# Tuning a nanobody against a tyrocidine synthase carrier domain

The target was a carrier domain of tyrocidine synthase 3 from Brevibacillus parabrevis, part of the enzyme assembly line that makes the peptide antibiotic tyrocidine.

Target sequence: APRNEWEAKLAAIWESVLGVEPIGVHDHFFELGGHSLKAMHVISLLQRSFQVDVPLKVLFESPTIAGLAPLVAAAR

Starting nanobody: EVQLVESGGGLVQAGGSLGLSCSASGLTFSLYYMGWYRQAPGKQREFVARIFDPEIINYADTVKGRFTISRDNAKNTVYLQMNSLKPEDTAVYYCSSRFYDRPPYWGQGTLVTVSS

The predicted pose of the binder on its target:
């Protein structure tokens, strides 16, 4: 699938968890009000909604949608 | 061409219930954030509810516990079940459809009037 699909899915998750819209692909999760508990919620939603297992550390290491989307796509 | 068509609006007494639906065409429905907004006369349009996926749903605080949003991707339709309606819920309700960072599409709106 195009990278835009995973960016759309990640943006939907982030908007839901953070309560902020719109989310730009270069916006930093932790600068938008993210923290460890919300990051765990993001990982949980990736599992439940899209059946993708991503370690929590990946979000800390790649905290933008642009950086995270290709890693999530590869983890499928 | 994307089209969003709302239905289900009408007059209802306070404490009553009303279900809205919005049919979408011209899009890959499952990839769109679907939502409901409302606008009372003389006020700004305000968020009511949005849904991307059954696990990815948000509500405005003023409607939590009373309104339920759902979607049926096979029918390209989003729903808003409104219970325990109050006169303050009187507004034109708009269906919205948004792909990621693109501007949203809007329906024409359906009027909901809650009488006391």
């Amino acid at each position: 699938a195009p990278r835009n699909e995973w960016e759309a899915k990640l943006a939907a998750i982030w908007e839901s968890v953070l309560g902020v819209e719109p989310i730009g692909v270069h916006d930093h999760f932790f600068e938008l009000g993210g923290h460890s508990l919300k990051a765990m919620h993001v990982i949980s939603l990736l599992q439940r909604s899209f059946q993708v297992d991503v370690p929590l550390k990946v979000l800390f290491e790649s905290p933008t949608i642009a950086g995270l989307a290709p890693l999530v796509a590869a983890a499928r | 061409e994307v089209q969003l068509v709302e239905s289900g609006g009408g007059l209802v007494q306070a404490g009553g219930s009303l279900g809205l639906s919005c049919s979408a065409s011209g899009l890959t429905f499952s990839l769109y954030y679907m939502g409901w907004y409302r606008q009372a006369p003389g006020k700004q349009r305000e968020f009511v509810a949005r849904i991307f996926d059954p696990e990815i749903i948000n509500y405005a605080d003023t409607v939590k516990g009373r309104f339920t949003i759902s979607r049926d991707n096979a029918k390209n339709t989003v729903y808003l079940q409104m219970n325990s309606l109050k006169p303050e819920d009187t507004a034109v309700y708009y269906c919205s459809s948004r792909f990621y960072d693109r501007p949203p599409y809007w329906g024409q709106g359906t009027l909901v009037t809650v009488s006391s």

The site centred on the target helix running through E5, A8, A12 and S16, flanked by a loop bearing E21 and another helix bearing R48, S49 and F50. Both chains are numbered sequentially, without antibody-specific numbering.

All structures and binding changes were computed from predicted interfaces, and none was measured. Each round made substitutions in the best nanobody so far, the baseline, and was compared with it.

## The aromatic residues and CDR2

Round 1 made Y33D and F52K, and the model judged the variant much less likely to bind. Y33, in CDR1, had rested against target A12 and E15 and hydrogen-bonded to the A12 backbone. F52, in CDR2, had covered target K9, A12 and F50. The variant could not be placed reliably, perhaps because charges suited this partly nonpolar surface poorly.

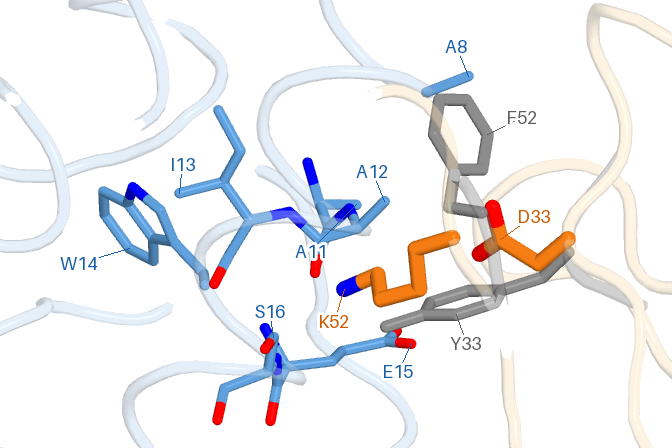
F52K and Y33D, overlaid on the earlier pose near target A12, I13 and E15, with old side chains gray, new ones orange and target residues blue. Here and below, any dashes link polar atoms that lie close in one sampled model; some don't hold up in repeat predictions, and the text doesn't count them.

Round 2 paired N58I with F99E and was less likely to bind, by the model. N58 had hydrogen-bonded to target S16, which an isoleucine side chain cannot do, and F99 in CDR3 had leaned on the nonpolar target A8. No dependable pose emerged to show which mattered.

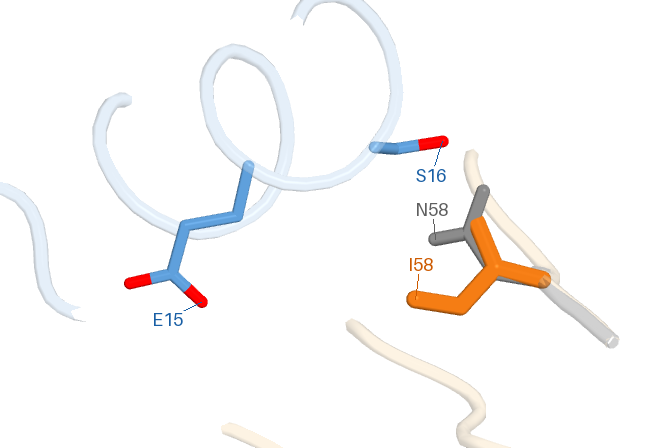
N58I, overlaid on the earlier pose beside target E15 and S16.

R50A and D53E, in round 3, also made binding less likely in the model. Binder R50 had formed a salt bridge with target E21 and a hydrogen bond to the E15 backbone, both beyond an alanine side chain. D53 had hydrogen-bonded to target S49. The new arrangement was uncertain.

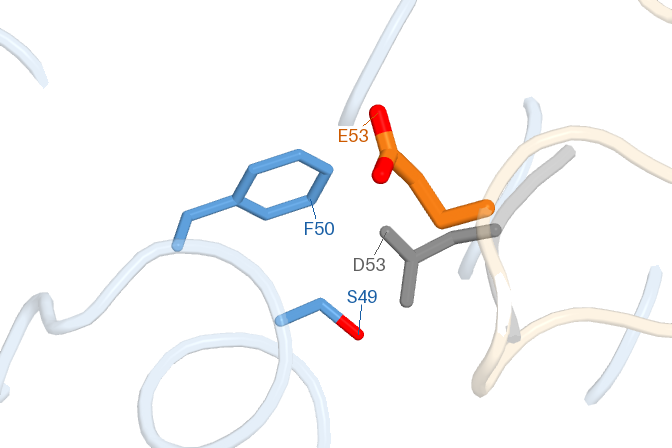
D53E beside target S49 and F50.

Round 4 combined R50Y and Y100F, leaving the nanobody much less likely to bind by the model. The charge facing target E21 was gone again, along with the hydroxyl of Y100, a CDR3 residue that had lain against target E7, A8, A11 and V25. The pose was too doubtful to interpret.

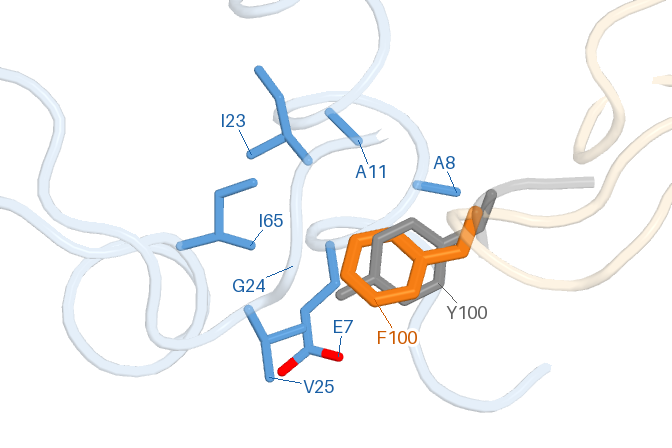
Y100F near target E7, A8, A11 and V25.

With F52L and Y100F in round 5, the model again rated binding much less likely and found no trustworthy pose. Leucine kept position 52 nonpolar but may have covered less of the target than the ring had. The accompanying Y100F left that explanation open.

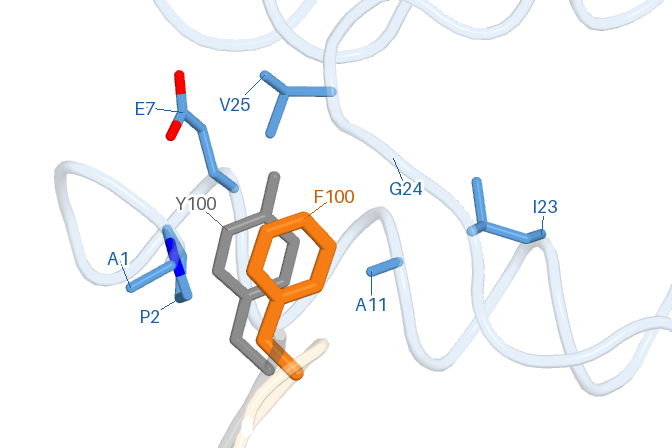
Y100F near target P2, E7, A11 and I23.

## The rim of the site in CDR1, CDR2 and CDR3

Round 6 introduced P54E and F99R, and the variant was about as likely to bind, by the model. Position 54 made no consistent contact either way, while R99 gave up target A8 and only grazed N4. Nearby, binder D53 traded its hydrogen bond to target S49 for a salt bridge with K9, and F52 shifted from target F50 toward A8. Gains and losses may have cancelled.

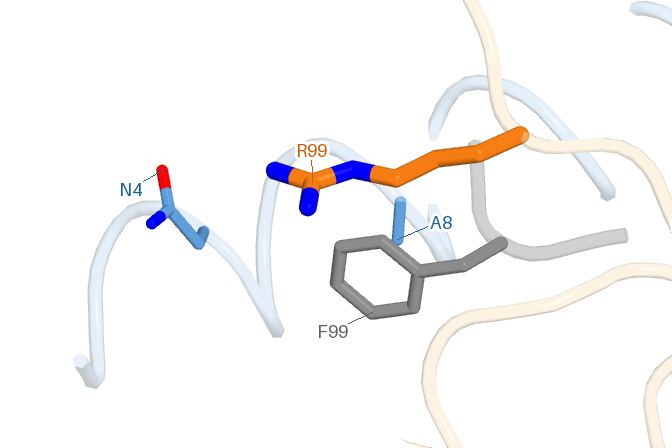
F99R near target N4 and A8.

In round 7, L31D and Y100E gave a design the model considered much less likely to bind. L31 had touched target E5, and Y100 had touched E7. Placing acids beside acids plausibly caused repulsion, although no reliable pose was available to confirm it.

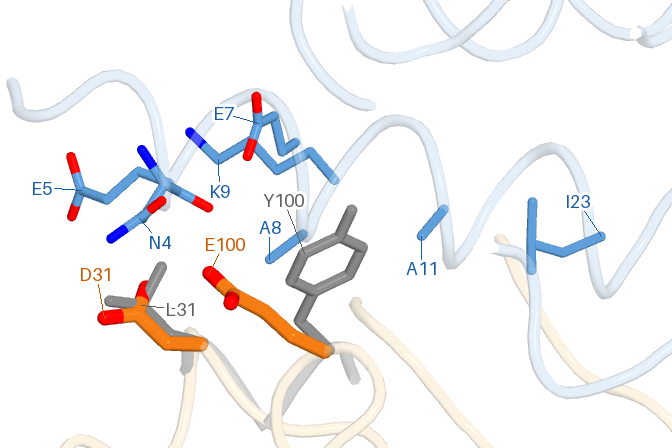
Y100E and L31D, overlaid on the earlier pose near target E5, E7 and A11.

Round 8 tried S30R and Y33R, which left binding about equally likely in the model. R30 formed a salt bridge with target E5 where serine had made no lasting contact. R33 paired with target E15 and E21 but gave up tyrosine's hold on A12. Exposed salt bridges often earn little, because water already stabilizes the separate charges.

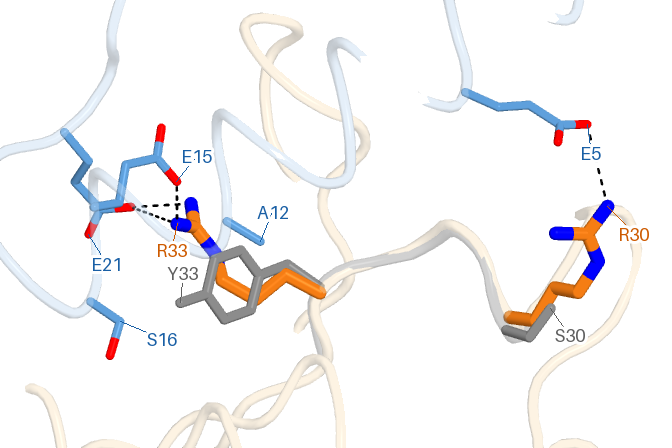
Y33R and S30R near target E5, A12, E15 and E21.

F99I and D101G, in round 9, made the nanobody much more likely to bind, by the model, and became the baseline. I99 lay against target P2, whereas phenylalanine had touched A8. Position 101 had no regular contact before or after, but glycine may have let CDR3 settle differently or removed an unhelpful charge near an acidic surface. Neither substitution could be credited alone.

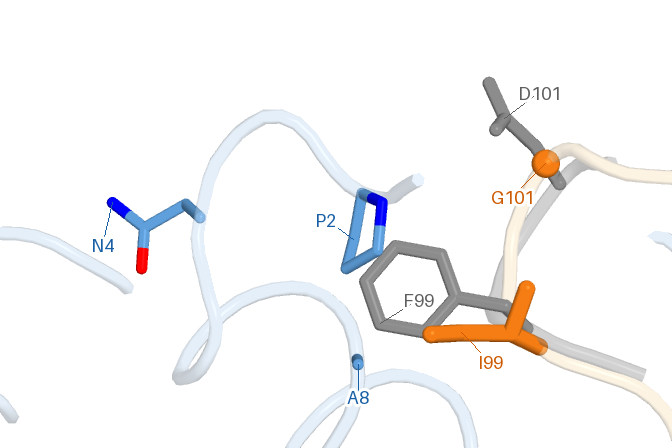
F99I and D101G near target P2, N4 and A8.

Round 10 made L31R and I99F, and by the model the result was less likely to bind. R31 added a salt bridge to the existing contact with target E5. F99 returned from target P2 to A8, and binder Y33 lost touch with E15. This was consistent with isoleucine suiting position 99, though L31R could also have been responsible.

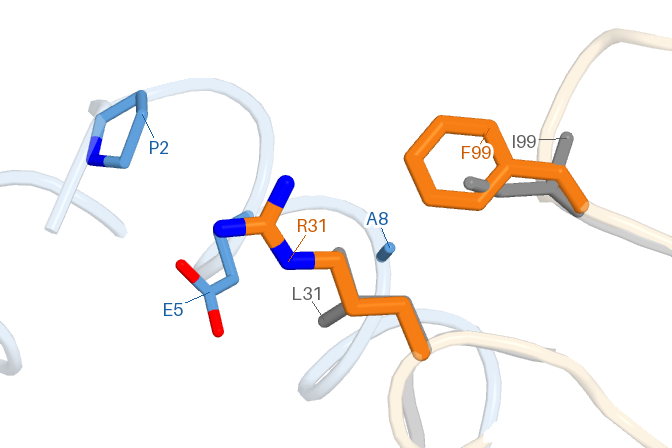
L31R and I99F near target P2, E5 and A8.

## CDR3 and the groove beside target V25

Round 11 brought S30R and Y100I, a pair the model found less likely to bind. In this baseline, Y100 hydrogen-bonded to the backbone of target I23 and V25. Isoleucine gave up those bonds and the A8 contact but reached target G24 and I65. R30 again paired with target E5 and framework Y37 bonded to E21, while Y33 lost its hydrogen bond to A12. These mixed changes did not clearly explain the decline.

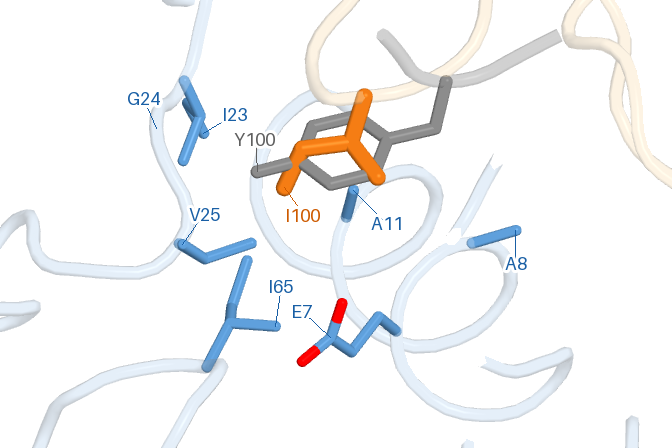
Y100I among target A11, I23, G24, V25 and I65.

N58S and Y100V followed in round 12 and were much less likely to bind, by the model. The shorter S58 no longer held target S16. V100 touched target A11 and E15, leaving the groove around I23 and V25, and binder Y33 and R50 both lost contacts with E15. Both replacements may have been too small.

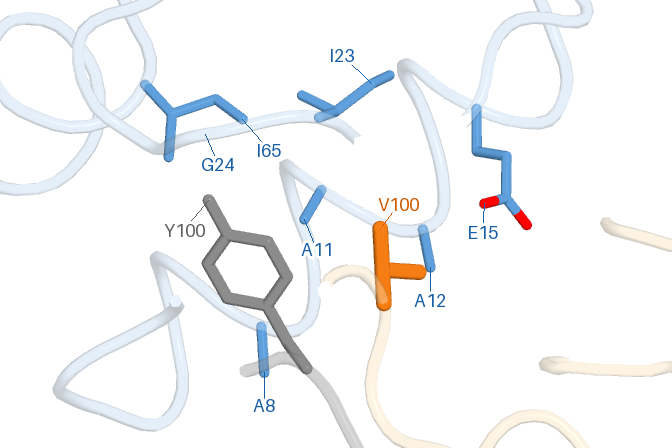
Y100V near target A11, E15 and I23.

Round 13 paired Y33M with Y100I, and the model rated it more likely to bind, making it the new baseline. M33 kept only the contact with target A12. I100 again gave up tyrosine's hydrogen bonds, but nestled among target P2, E7, A11, I23, G24, V25 and I65, a largely nonpolar lining suited to a branched hydrocarbon. Binder Y37 and R98 gained contacts with target E21, while R50 lost its bond to the E15 backbone. Since Y100I had fared worse alongside S30R, its value apparently depended on its partner.

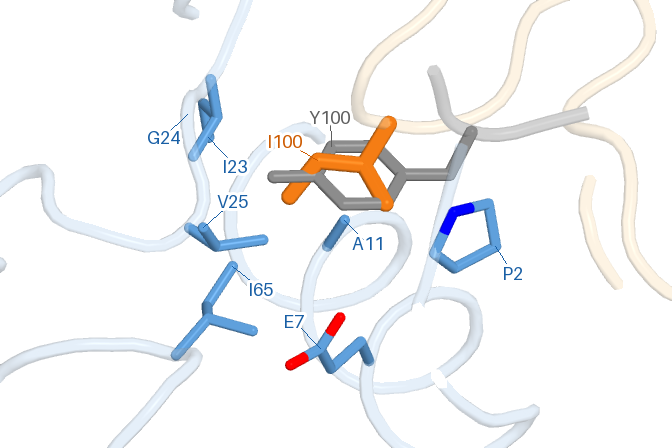
Y100I among target P2, A11, I23, V25 and I65.

After F52V and I100Y in round 14, binding was much less likely according to the model. Valine offered less surface to target K9, A12 and F50, while tyrosine put a bulky ring where isoleucine had fitted. With the pose unresolved, either might have been responsible.

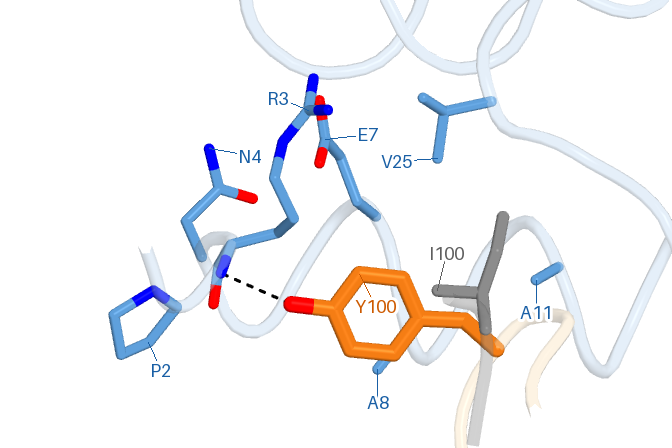
I100Y near target E7, A8, A11 and V25.

## CDR3 and the target's N-terminus

Round 15 combined I100Y with R102E and was also much less likely to bind, by the model. Y100 kept target E7, A11 and V25 but missed P2, I23, G24 and I65. R102 had rested against target A1. Glutamate did not, and the baseline's backbone hydrogen bond between G101 and A1 disappeared, suggesting that CDR3 had loosened.

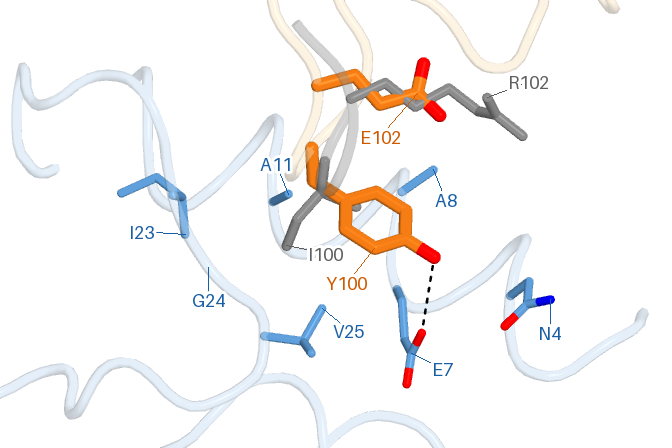
I100Y and R102E near target E7, A11 and V25.

For D53I and I100V in round 16, the model made binding much less likely. I53 exchanged the hydrogen bond to target S49 for contact with F50, which binder F52 lost. V100 again lay outside the groove, against target A11, A12 and E15. Binder M33 and Y37 lost their contacts too, and new ones from E55 and I56 apparently did not compensate.

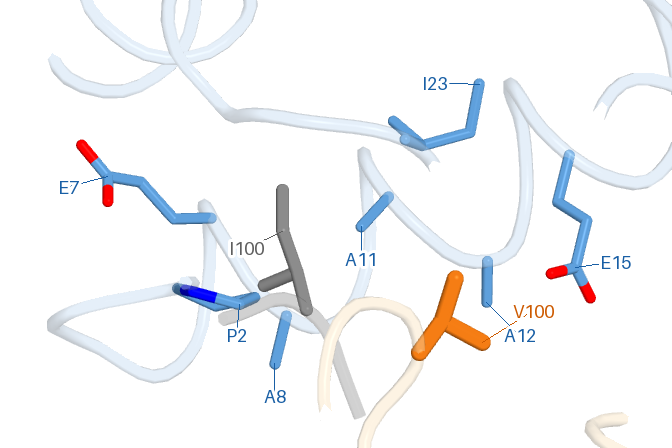
I100V near target A11, A12 and E15.

Round 17 tested I57M and I100N, which the model judged less likely to bind. Position 57 only brushed target S16 either way. The polar N100 retained just target A11, and binder I99, G101 and R102 released P2 and A1. Poorer filling of the groove was the likelier cause.

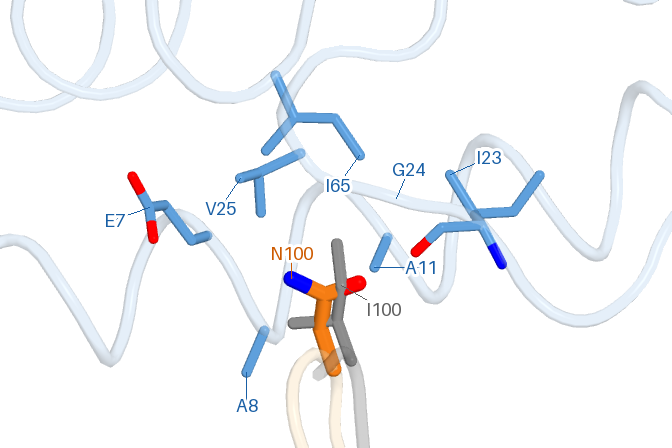
I100N near target A11, I23 and V25.

L31M and N58R, in round 18, left the design much less likely to bind, by the model. M31 kept target E5 and reached P2, while I100 lost P2 and G101 lost its bond to A1. R58 abandoned the hydrogen bond to target S16 and only skimmed G19. Methionine may have crowded CDR3, or arginine may have been too long for S16.

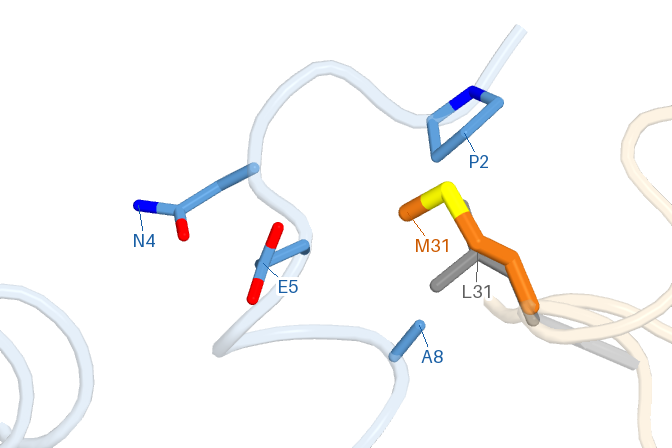
L31M near target P2, E5 and A8.

## The whole interface

The best design came from round 13 and carried Y33M, F99I, Y100I and D101G. By the model, it was much more likely to bind than the start, and its interface was predicted with confidence.

Final nanobody: EVQLVESGGGLVQAGGSLGLSCSASGLTFSLYMMGWYRQAPGKQREFVARIFDPEIINYADTVKGRFTISRDNAKNTVYLQMNSLKPEDTAVYYCSSRIIGRPPYWGQGTLVTVSS

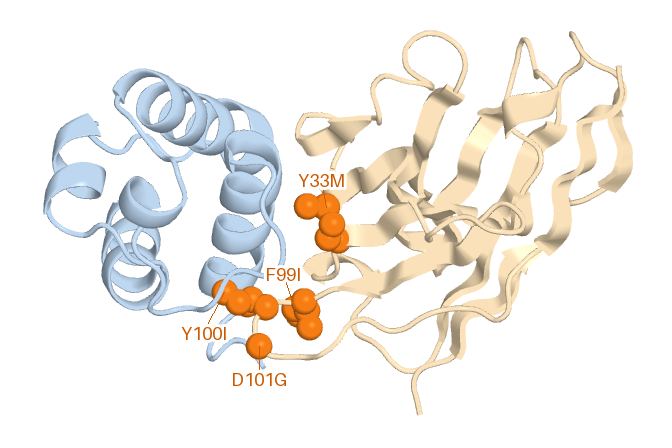
The final complex, with the target pale blue, the binder pale orange and side chains that differ from the start as orange spheres.

Because substitutions always came in pairs, preferences at single positions remained inferences. The predictions favored a nonpolar core: binder F52 and I56 against target K9, A12, I13 and F50, I99 against P2 and A8, and, with M33 on A12, I100 in the groove leading to V25 and I65. Next to it, the backbone of G101 and the side chain of R102 held the target's N-terminus.

Around that core, they favored matched polar partners: binder R50, R98 and Y37 toward target E21, R98 also toward E15, N58 toward S16, D53 toward S49, and E55 toward R48. They disfavored variants that replaced F52, R50 or N58, put valine or asparagine at position 100, or set acids against target E5 and E7. Designs adding salt bridges to target E5 showed no predicted gain.